The target is a TrkA-C domain-containing protein from Thermoanaerobacterium: MANVDESDDVAKILFEMPVAVGSFVDGKKLKDIEWPHSCLVVGIKRGGKEIIPKGNTKILAGDYIVLLGNEKDVVDIKNNIRKMTEI

The starting binder is a nanobody, numbered sequentially along its chain, as is the target: QVQLVETGGGLVQPGGSLKLSCAASGSTSNIILMGWYRQAPGKQRELVATMVLERPFYSEDSVKGRFTISRDNAKNTVYLQMNSLKPEDTAVYYCNADKNPVLDEEYWGQGTQVTVSS

Every structure here is a prediction, and each effect on binding is judged from the modelled interface rather than measured.

## Asp98Asn

The binder's Asp98, in CDR3, only grazes the target's Pro53 and Lys54. What happens when Asp98Asn removes its charge?

The substitution is computed to be favorable, and this mutant becomes the baseline, the design against which the next is compared. Asn98 makes no lasting contact with the target, so the contacts do not explain the gain.

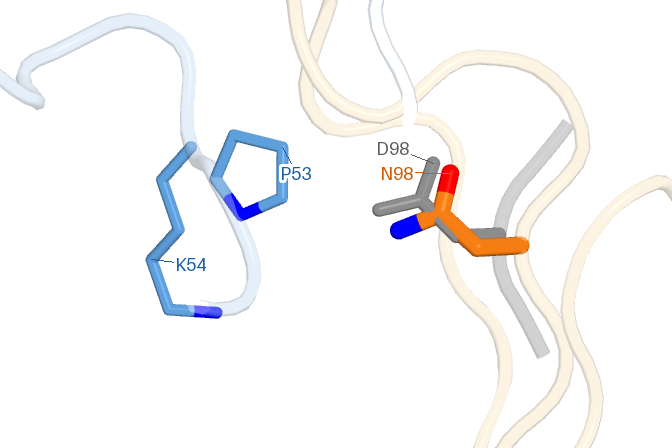
Asp98Asn near the target's Pro53 and Lys54, with the old side chain gray, the new one orange and target residues blue. The close-ups each come from a single predicted structure, whose polar contacts are dashed; a bond that most other predictions lack is treated as absent in the text.

## Phe57Lys

In CDR2, Phe57 lies against the target's Gly43, Ile52 and Val66. How does Phe57Lys, trading a ring for a flexible cation, fare?

It is computed to be neutral, and the baseline stays. Lys57 rests against the target's Glu50, which the binder's Tyr58 no longer touches. A positive charge near this acid may offset the lost hydrophobic contact.

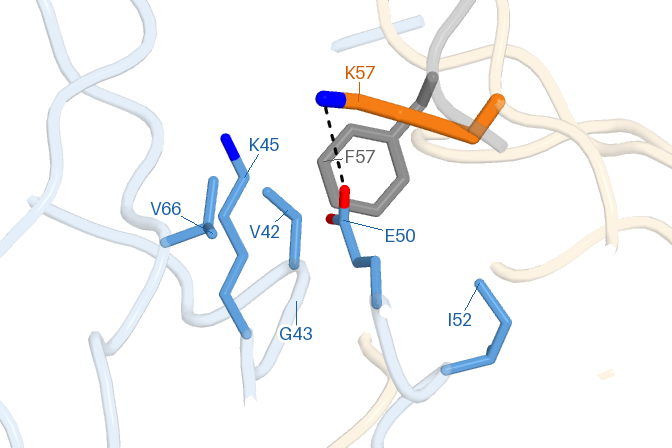
Phe57Lys beside the target's Gly43, Glu50, Ile52 and Val66.

## Pro101Asn

Pro101 in CDR3 sits against the target's Pro53 and forms a backbone hydrogen bond with its Gly55. What does Pro101Asn do?

This mutant is computed to be strongly unfavorable and is dropped. It cannot be placed reliably on the target. Proline restricts the backbone, so it may hold CDR3 in a shape that fits.

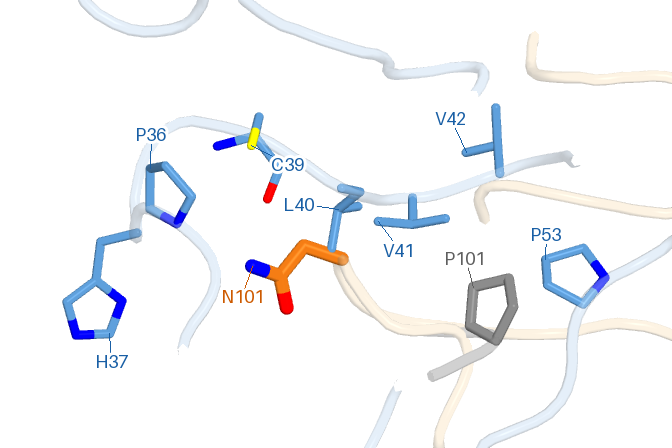
Pro101Asn laid onto the earlier design's pose, near the target's Val41, Val42 and Pro53.

## Asn100Gln

The binder's Asn100 leans on the target's Leu40. Does the extra methylene of Asn100Gln matter?

The change is computed to be strongly unfavorable, so Asn100 stays. Gln100 merely brushes the target's Met1 and Ala2, and the binder's Pro101 loses its hydrogen bond to the target's Gly55. A longer side chain probably unsettles the loop.

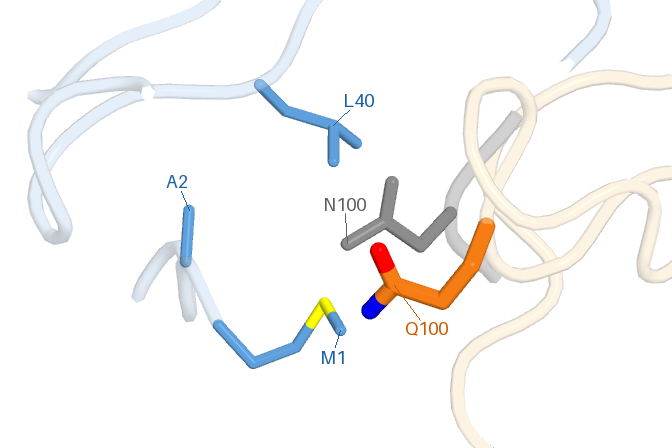
Asn100Gln with the target's Met1, Ala2 and Leu40.

## Ile32Arg, Val52Trp and Val102Ile

Ile32 in CDR1 touches the target's Leu40, and Val52 in CDR2 its Val42. Val102 in CDR3 nestles among the target's Leu30, Lys31, Trp35 and Val41, with a backbone hydrogen bond to Gly55. What follows from Ile32Arg, Val52Trp and Val102Ile together?

The combination is computed to be strongly unfavorable and is discarded. No dependable binding arrangement emerges. All three side chains grow, so crowding is plausible, but none can be singled out.

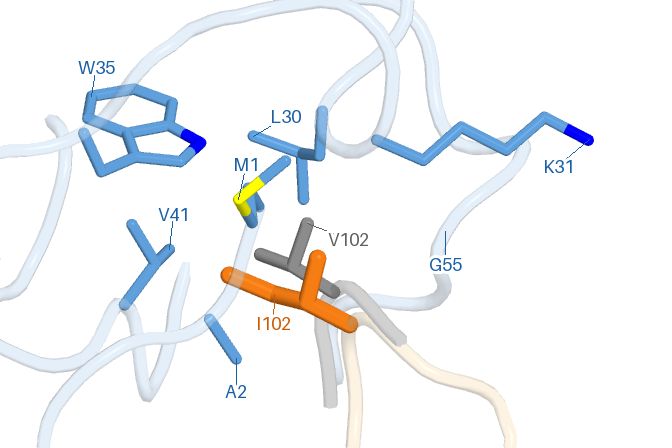
Val102Ile among the target's Leu30, Lys31, Trp35 and Val41.

## Val52Met, Pro101Gln and Asp104Glu

The binder's Val52 meets the target's Val42, Pro101 meets its Pro53 and Gly55, and Asp104 hydrogen-bonds to the Gly55 backbone. How do Val52Met, Pro101Gln and Asp104Glu combine?

They are computed to be strongly unfavorable, and the baseline holds. The mutant's position on the target is uncertain. Losing the proline could be enough, as with Pro101Asn, though the other substitutions may contribute.

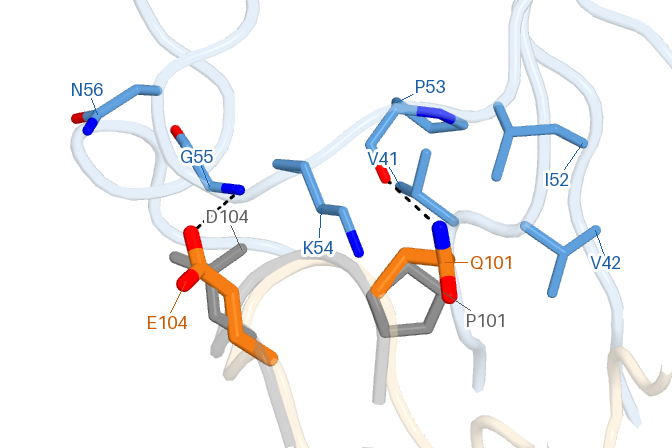
Pro101Gln and Asp104Glu near the target's Pro53, Lys54 and Gly55.

## Phe57Leu, Tyr58Asn and Pro101Phe

Phe57 covers the target's Gly43, Ile52 and Val66, Tyr58 its Glu50, and Pro101 its Pro53 and Gly55. What comes of Phe57Leu, Tyr58Asn and Pro101Phe?

This set is computed to be strongly unfavorable and is rejected. Phe101 keeps proline's contacts and adds the target's Val42 and Ile52, and Asn58 still meets Glu50. However, Leu57 only skims the surface, while the binder's Leu33 and Asn100 lose the target's Val42 and Leu40. Local gains may come at the expense of the wider fit.

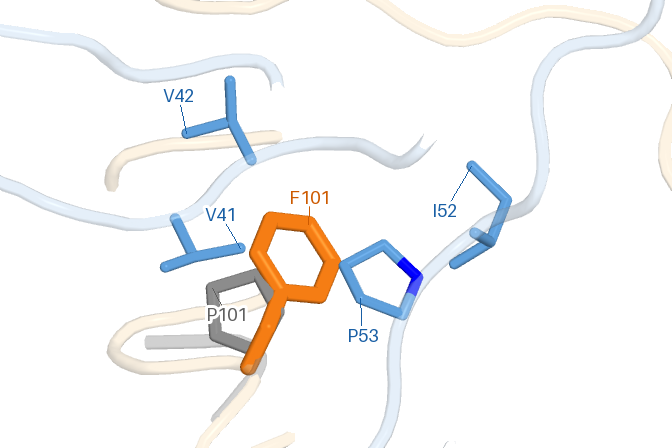
Pro101Phe beside the target's Val42, Ile52 and Pro53.

## Ile32Val

The binder's Ile32 rests on the target's Leu40. What is the effect of trimming a carbon with Ile32Val?

The substitution is computed to be favorable and joins the baseline. Val32 keeps Leu40 and also reaches the target's Leu68, although the binder's Leu33 leaves the target's Val42. The compact side chain may settle more closely onto these hydrophobic strand residues.

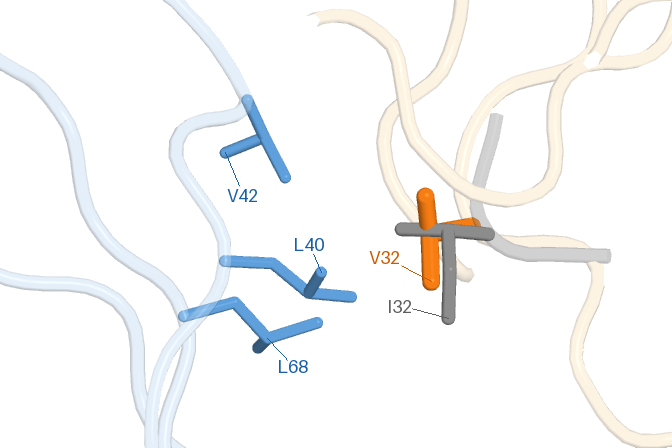
Ile32Val against the target's Leu40, Val42 and Leu68.

## Val102Asn

Val102 occupies the patch formed by the target's Leu30, Lys31, Trp35 and Val41. How does the polar amide of Val102Asn fare there?

It is computed to be strongly unfavorable, and valine remains. Asn102 keeps Trp35 and hydrogen-bonds to the Val41 backbone, but loses Leu30 and Lys31. The bond apparently cannot repay the lost nonpolar contact.

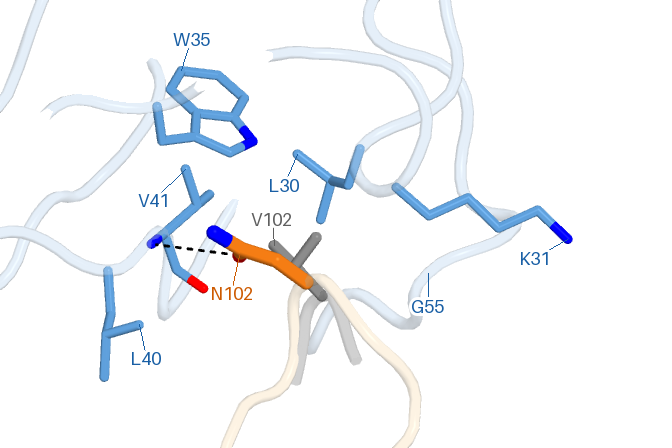
Val102Asn among the target's Leu30, Lys31, Trp35 and Val41.

## Asn30Ser

Asn30 in CDR1 has no persistent contact with the target. Does Asn30Ser make a difference?

The mutant is computed to be neutral and is not kept. Ser30 also stays clear of the target, which probably explains the indifference.

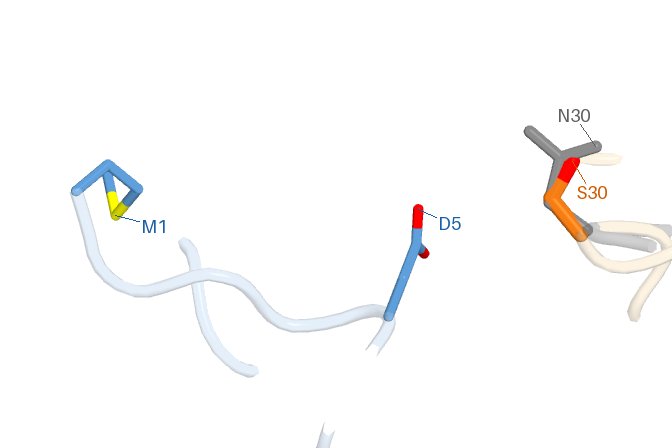
Asn30Ser near the target's Met1 and Asp5.

## Val102Leu

Val102Leu places a longer hydrophobic side chain where valine meets the target's Leu30, Lys31, Trp35 and Val41. How does the patch respond?

The substitution is computed to be unfavorable and is set aside. Leu102 keeps Leu30 and Val41 but trades Lys31 and Trp35 for Pro53, and the binder's Pro101 and Asp104 lose their hydrogen bonds to the target's Gly55. Shape seems to matter as well as hydrophobicity.

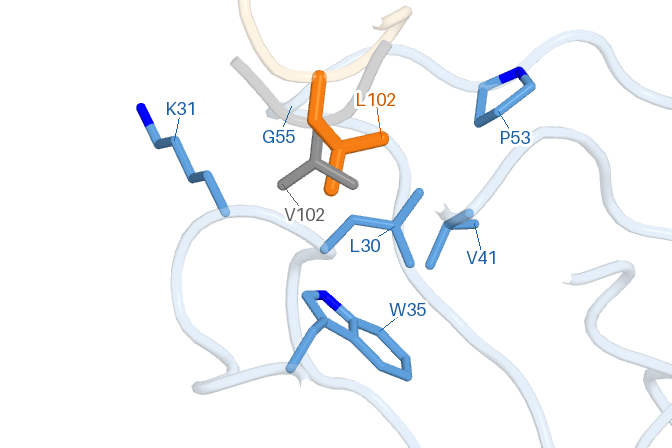
Val102Leu with the target's Leu30, Trp35, Val41, Pro53 and Gly55.

## Arg55Lys, Lys99Met and Asn100Tyr

The binder's Arg55 grazes the target's Leu14, Lys99 grazes its Leu40, and Asn100 presses on that same leucine. What do Arg55Lys, Lys99Met and Asn100Tyr do together?

They are computed to be strongly unfavorable, and none is retained. The prediction finds no convincing placement. Bulk at position 100 is a suspect, given Asn100Gln, but is not isolated here.

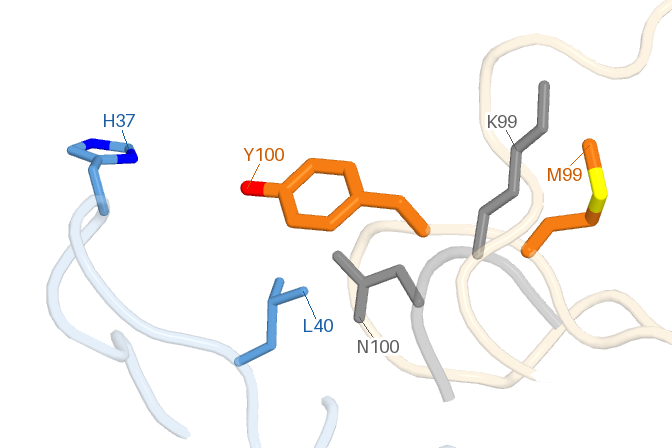
Asn100Tyr and Lys99Met near the target's His37 and Leu40.

## Leu53Phe, Phe57Lys and Glu106Asp

In CDR2, Leu53 touches the target's Leu68, and Phe57 its Gly43, Glu50, Ile52 and Val66. Glu106 in CDR3 brushes the target's Lys54. Where do Leu53Phe, Phe57Lys and Glu106Asp lead?

The trio is computed to be favorable and enters the baseline. Phe53 spans the target's Lys12, Leu14 and Leu68, while Lys57 lies along Glu50 and Ile52 and hydrogen-bonds to the Glu50 backbone. Asp106 makes no steady contact, and the binder's Val32 gains the target's Val42. The ring's broader coverage may help, but Phe57Lys alone was neutral earlier, and no single substitution can take the credit.

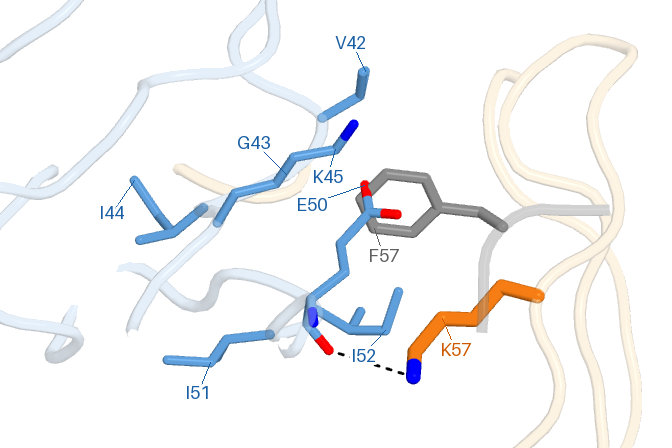
Phe57Lys beside the target's Gly43, Lys45, Glu50 and Ile52.

## Thr50Ile, Phe53Trp and Lys57Trp

The binder's Thr50 touches the target's Ile52, Phe53 its Lys12, Leu14 and Leu68, and Lys57 its Glu50 and Ile52. What does the added bulk of Thr50Ile, Phe53Trp and Lys57Trp bring?

The mutant is computed to be unfavorable, leaving the baseline in place. Ile50 keeps Ile52, and Trp53 loses Leu14. Trp57 spreads onto the target's Gly43, Lys45 and Val66 but lacks the hydrogen bond to Glu50. The wider coverage may not offset these losses.

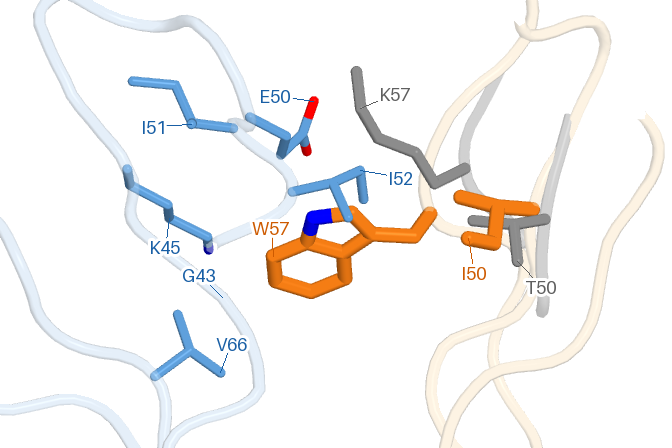
Lys57Trp and Thr50Ile near the target's Lys45, Glu50, Ile52 and Val66.

## Arg55His, Lys57Asn and Val102Ser

Arg55 now touches the target's Leu14 and forms a salt bridge with Glu50, close to the like-charged Lys45. Lys57 also engages Glu50, and Val102 fills the patch around the target's Trp35. How do Arg55His, Lys57Asn and Val102Ser fare?

Together they are computed to be strongly unfavorable and are dropped. His55 loses steady contact, Asn57 only skims the target, and Ser102 retains just Leu30. Weakening both the charge pairing and the hydrophobic patch probably accounts for this.

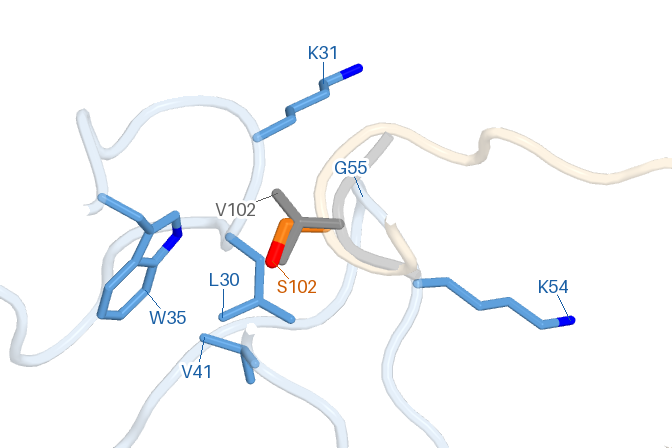
Val102Ser with the target's Leu30, Lys31, Trp35 and Val41.

## Lys99Thr

Lys99 in CDR3 lightly touches the target's Leu40. What changes with the shorter, uncharged side chain of Lys99Thr?

The effect is computed to be neutral, so lysine stays. Thr99 grazes Leu40 just as lightly, suggesting that this side chain contributes little.

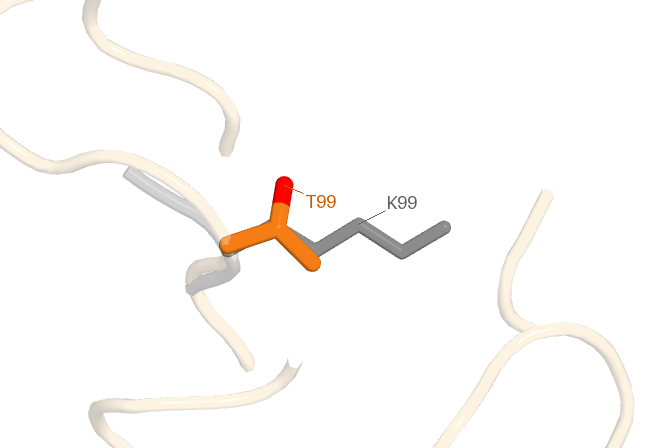
Lys99Thr, with no target residue close enough to be drawn.

## Asn30Arg

In this baseline, the binder's Asn30 brushes the target's Met1. What does a long cation do here, in Asn30Arg?

It is computed to make no real difference and is not adopted. Arg30, like serine before it, finds no lasting partner, so the position appears peripheral.

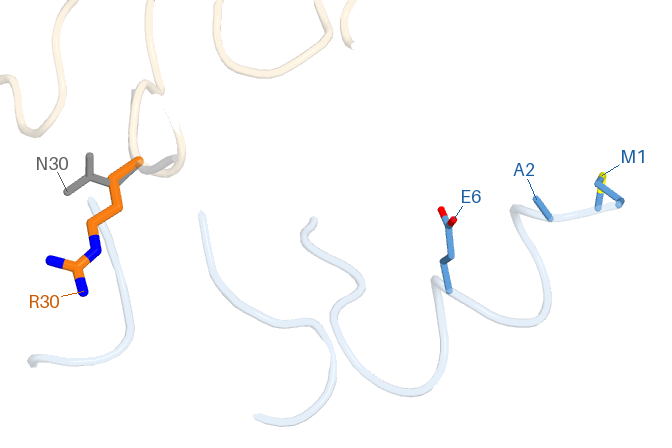
Asn30Arg near the target's Met1, Ala2 and Glu6.

## Val32Leu

The binder's Val32 sits against the target's Leu40, Val42 and Leu68. How does Val32Leu suit this surface?

The substitution is computed to be strongly unfavorable, and valine is kept. Leu32 holds Leu40 and Val42 but loses Leu68, and the binder's Val102 loses the target's Lys31. Since isoleucine also trails valine, the site seems to prefer a small side chain branched near the backbone.

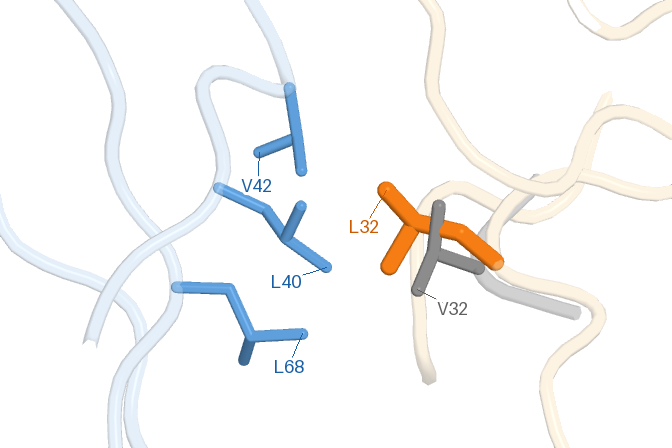
Val32Leu against the target's Leu40, Val42 and Leu68.

## What the predictions favor

The best design carries Ile32Val, Leu53Phe, Phe57Lys, Asp98Asn and Glu106Asp. It is computed to be far more favorable than the start, with a confidently modelled interface: QVQLVETGGGLVQPGGSLKLSCAASGSTSNIVLMGWYRQAPGKQRELVATMVFERPKYSEDSVKGRFTISRDNAKNTVYLQMNSLKPEDTAVYYCNANKNPVLDEDYWGQGTQVTVSS

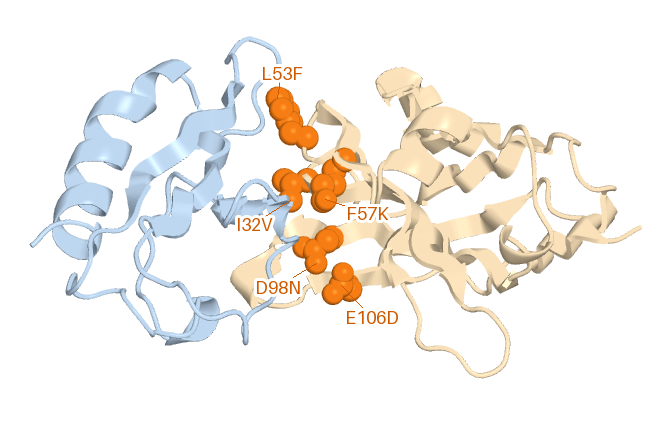
The final complex, with the target pale blue, the binder pale orange and side chains that differ from the start as orange spheres.

The predictions favor compact valines on the target's hydrophobic patches: the binder's Val32 against Leu40, Val42 and Leu68, and its Val102 against Leu30, Lys31, Trp35 and Val41. CDR3 also does best with short Asn100 on the target's Leu40 and rigid Pro101 on its Pro53, while Asp104 keeps a hydrogen bond to its Gly55. At binder position 98, asparagine is preferred to aspartate, for no evident reason.

In CDR2, the favored design sets Phe53 across the target's Lys12, Leu14 and Leu68, the positively charged Arg55 and Lys57 beside its Glu50, and Thr50 and Val52 on its Ile52 and Val42. These preferences are less certain, resting mostly on combined substitutions. Binder positions 30 and 99 tolerate the single changes tried.

The predictions argue against larger side chains at binder positions 32, 100 and 102, polar ones at 102, and replacing Pro101. This target appears to reward close fit more than added bulk.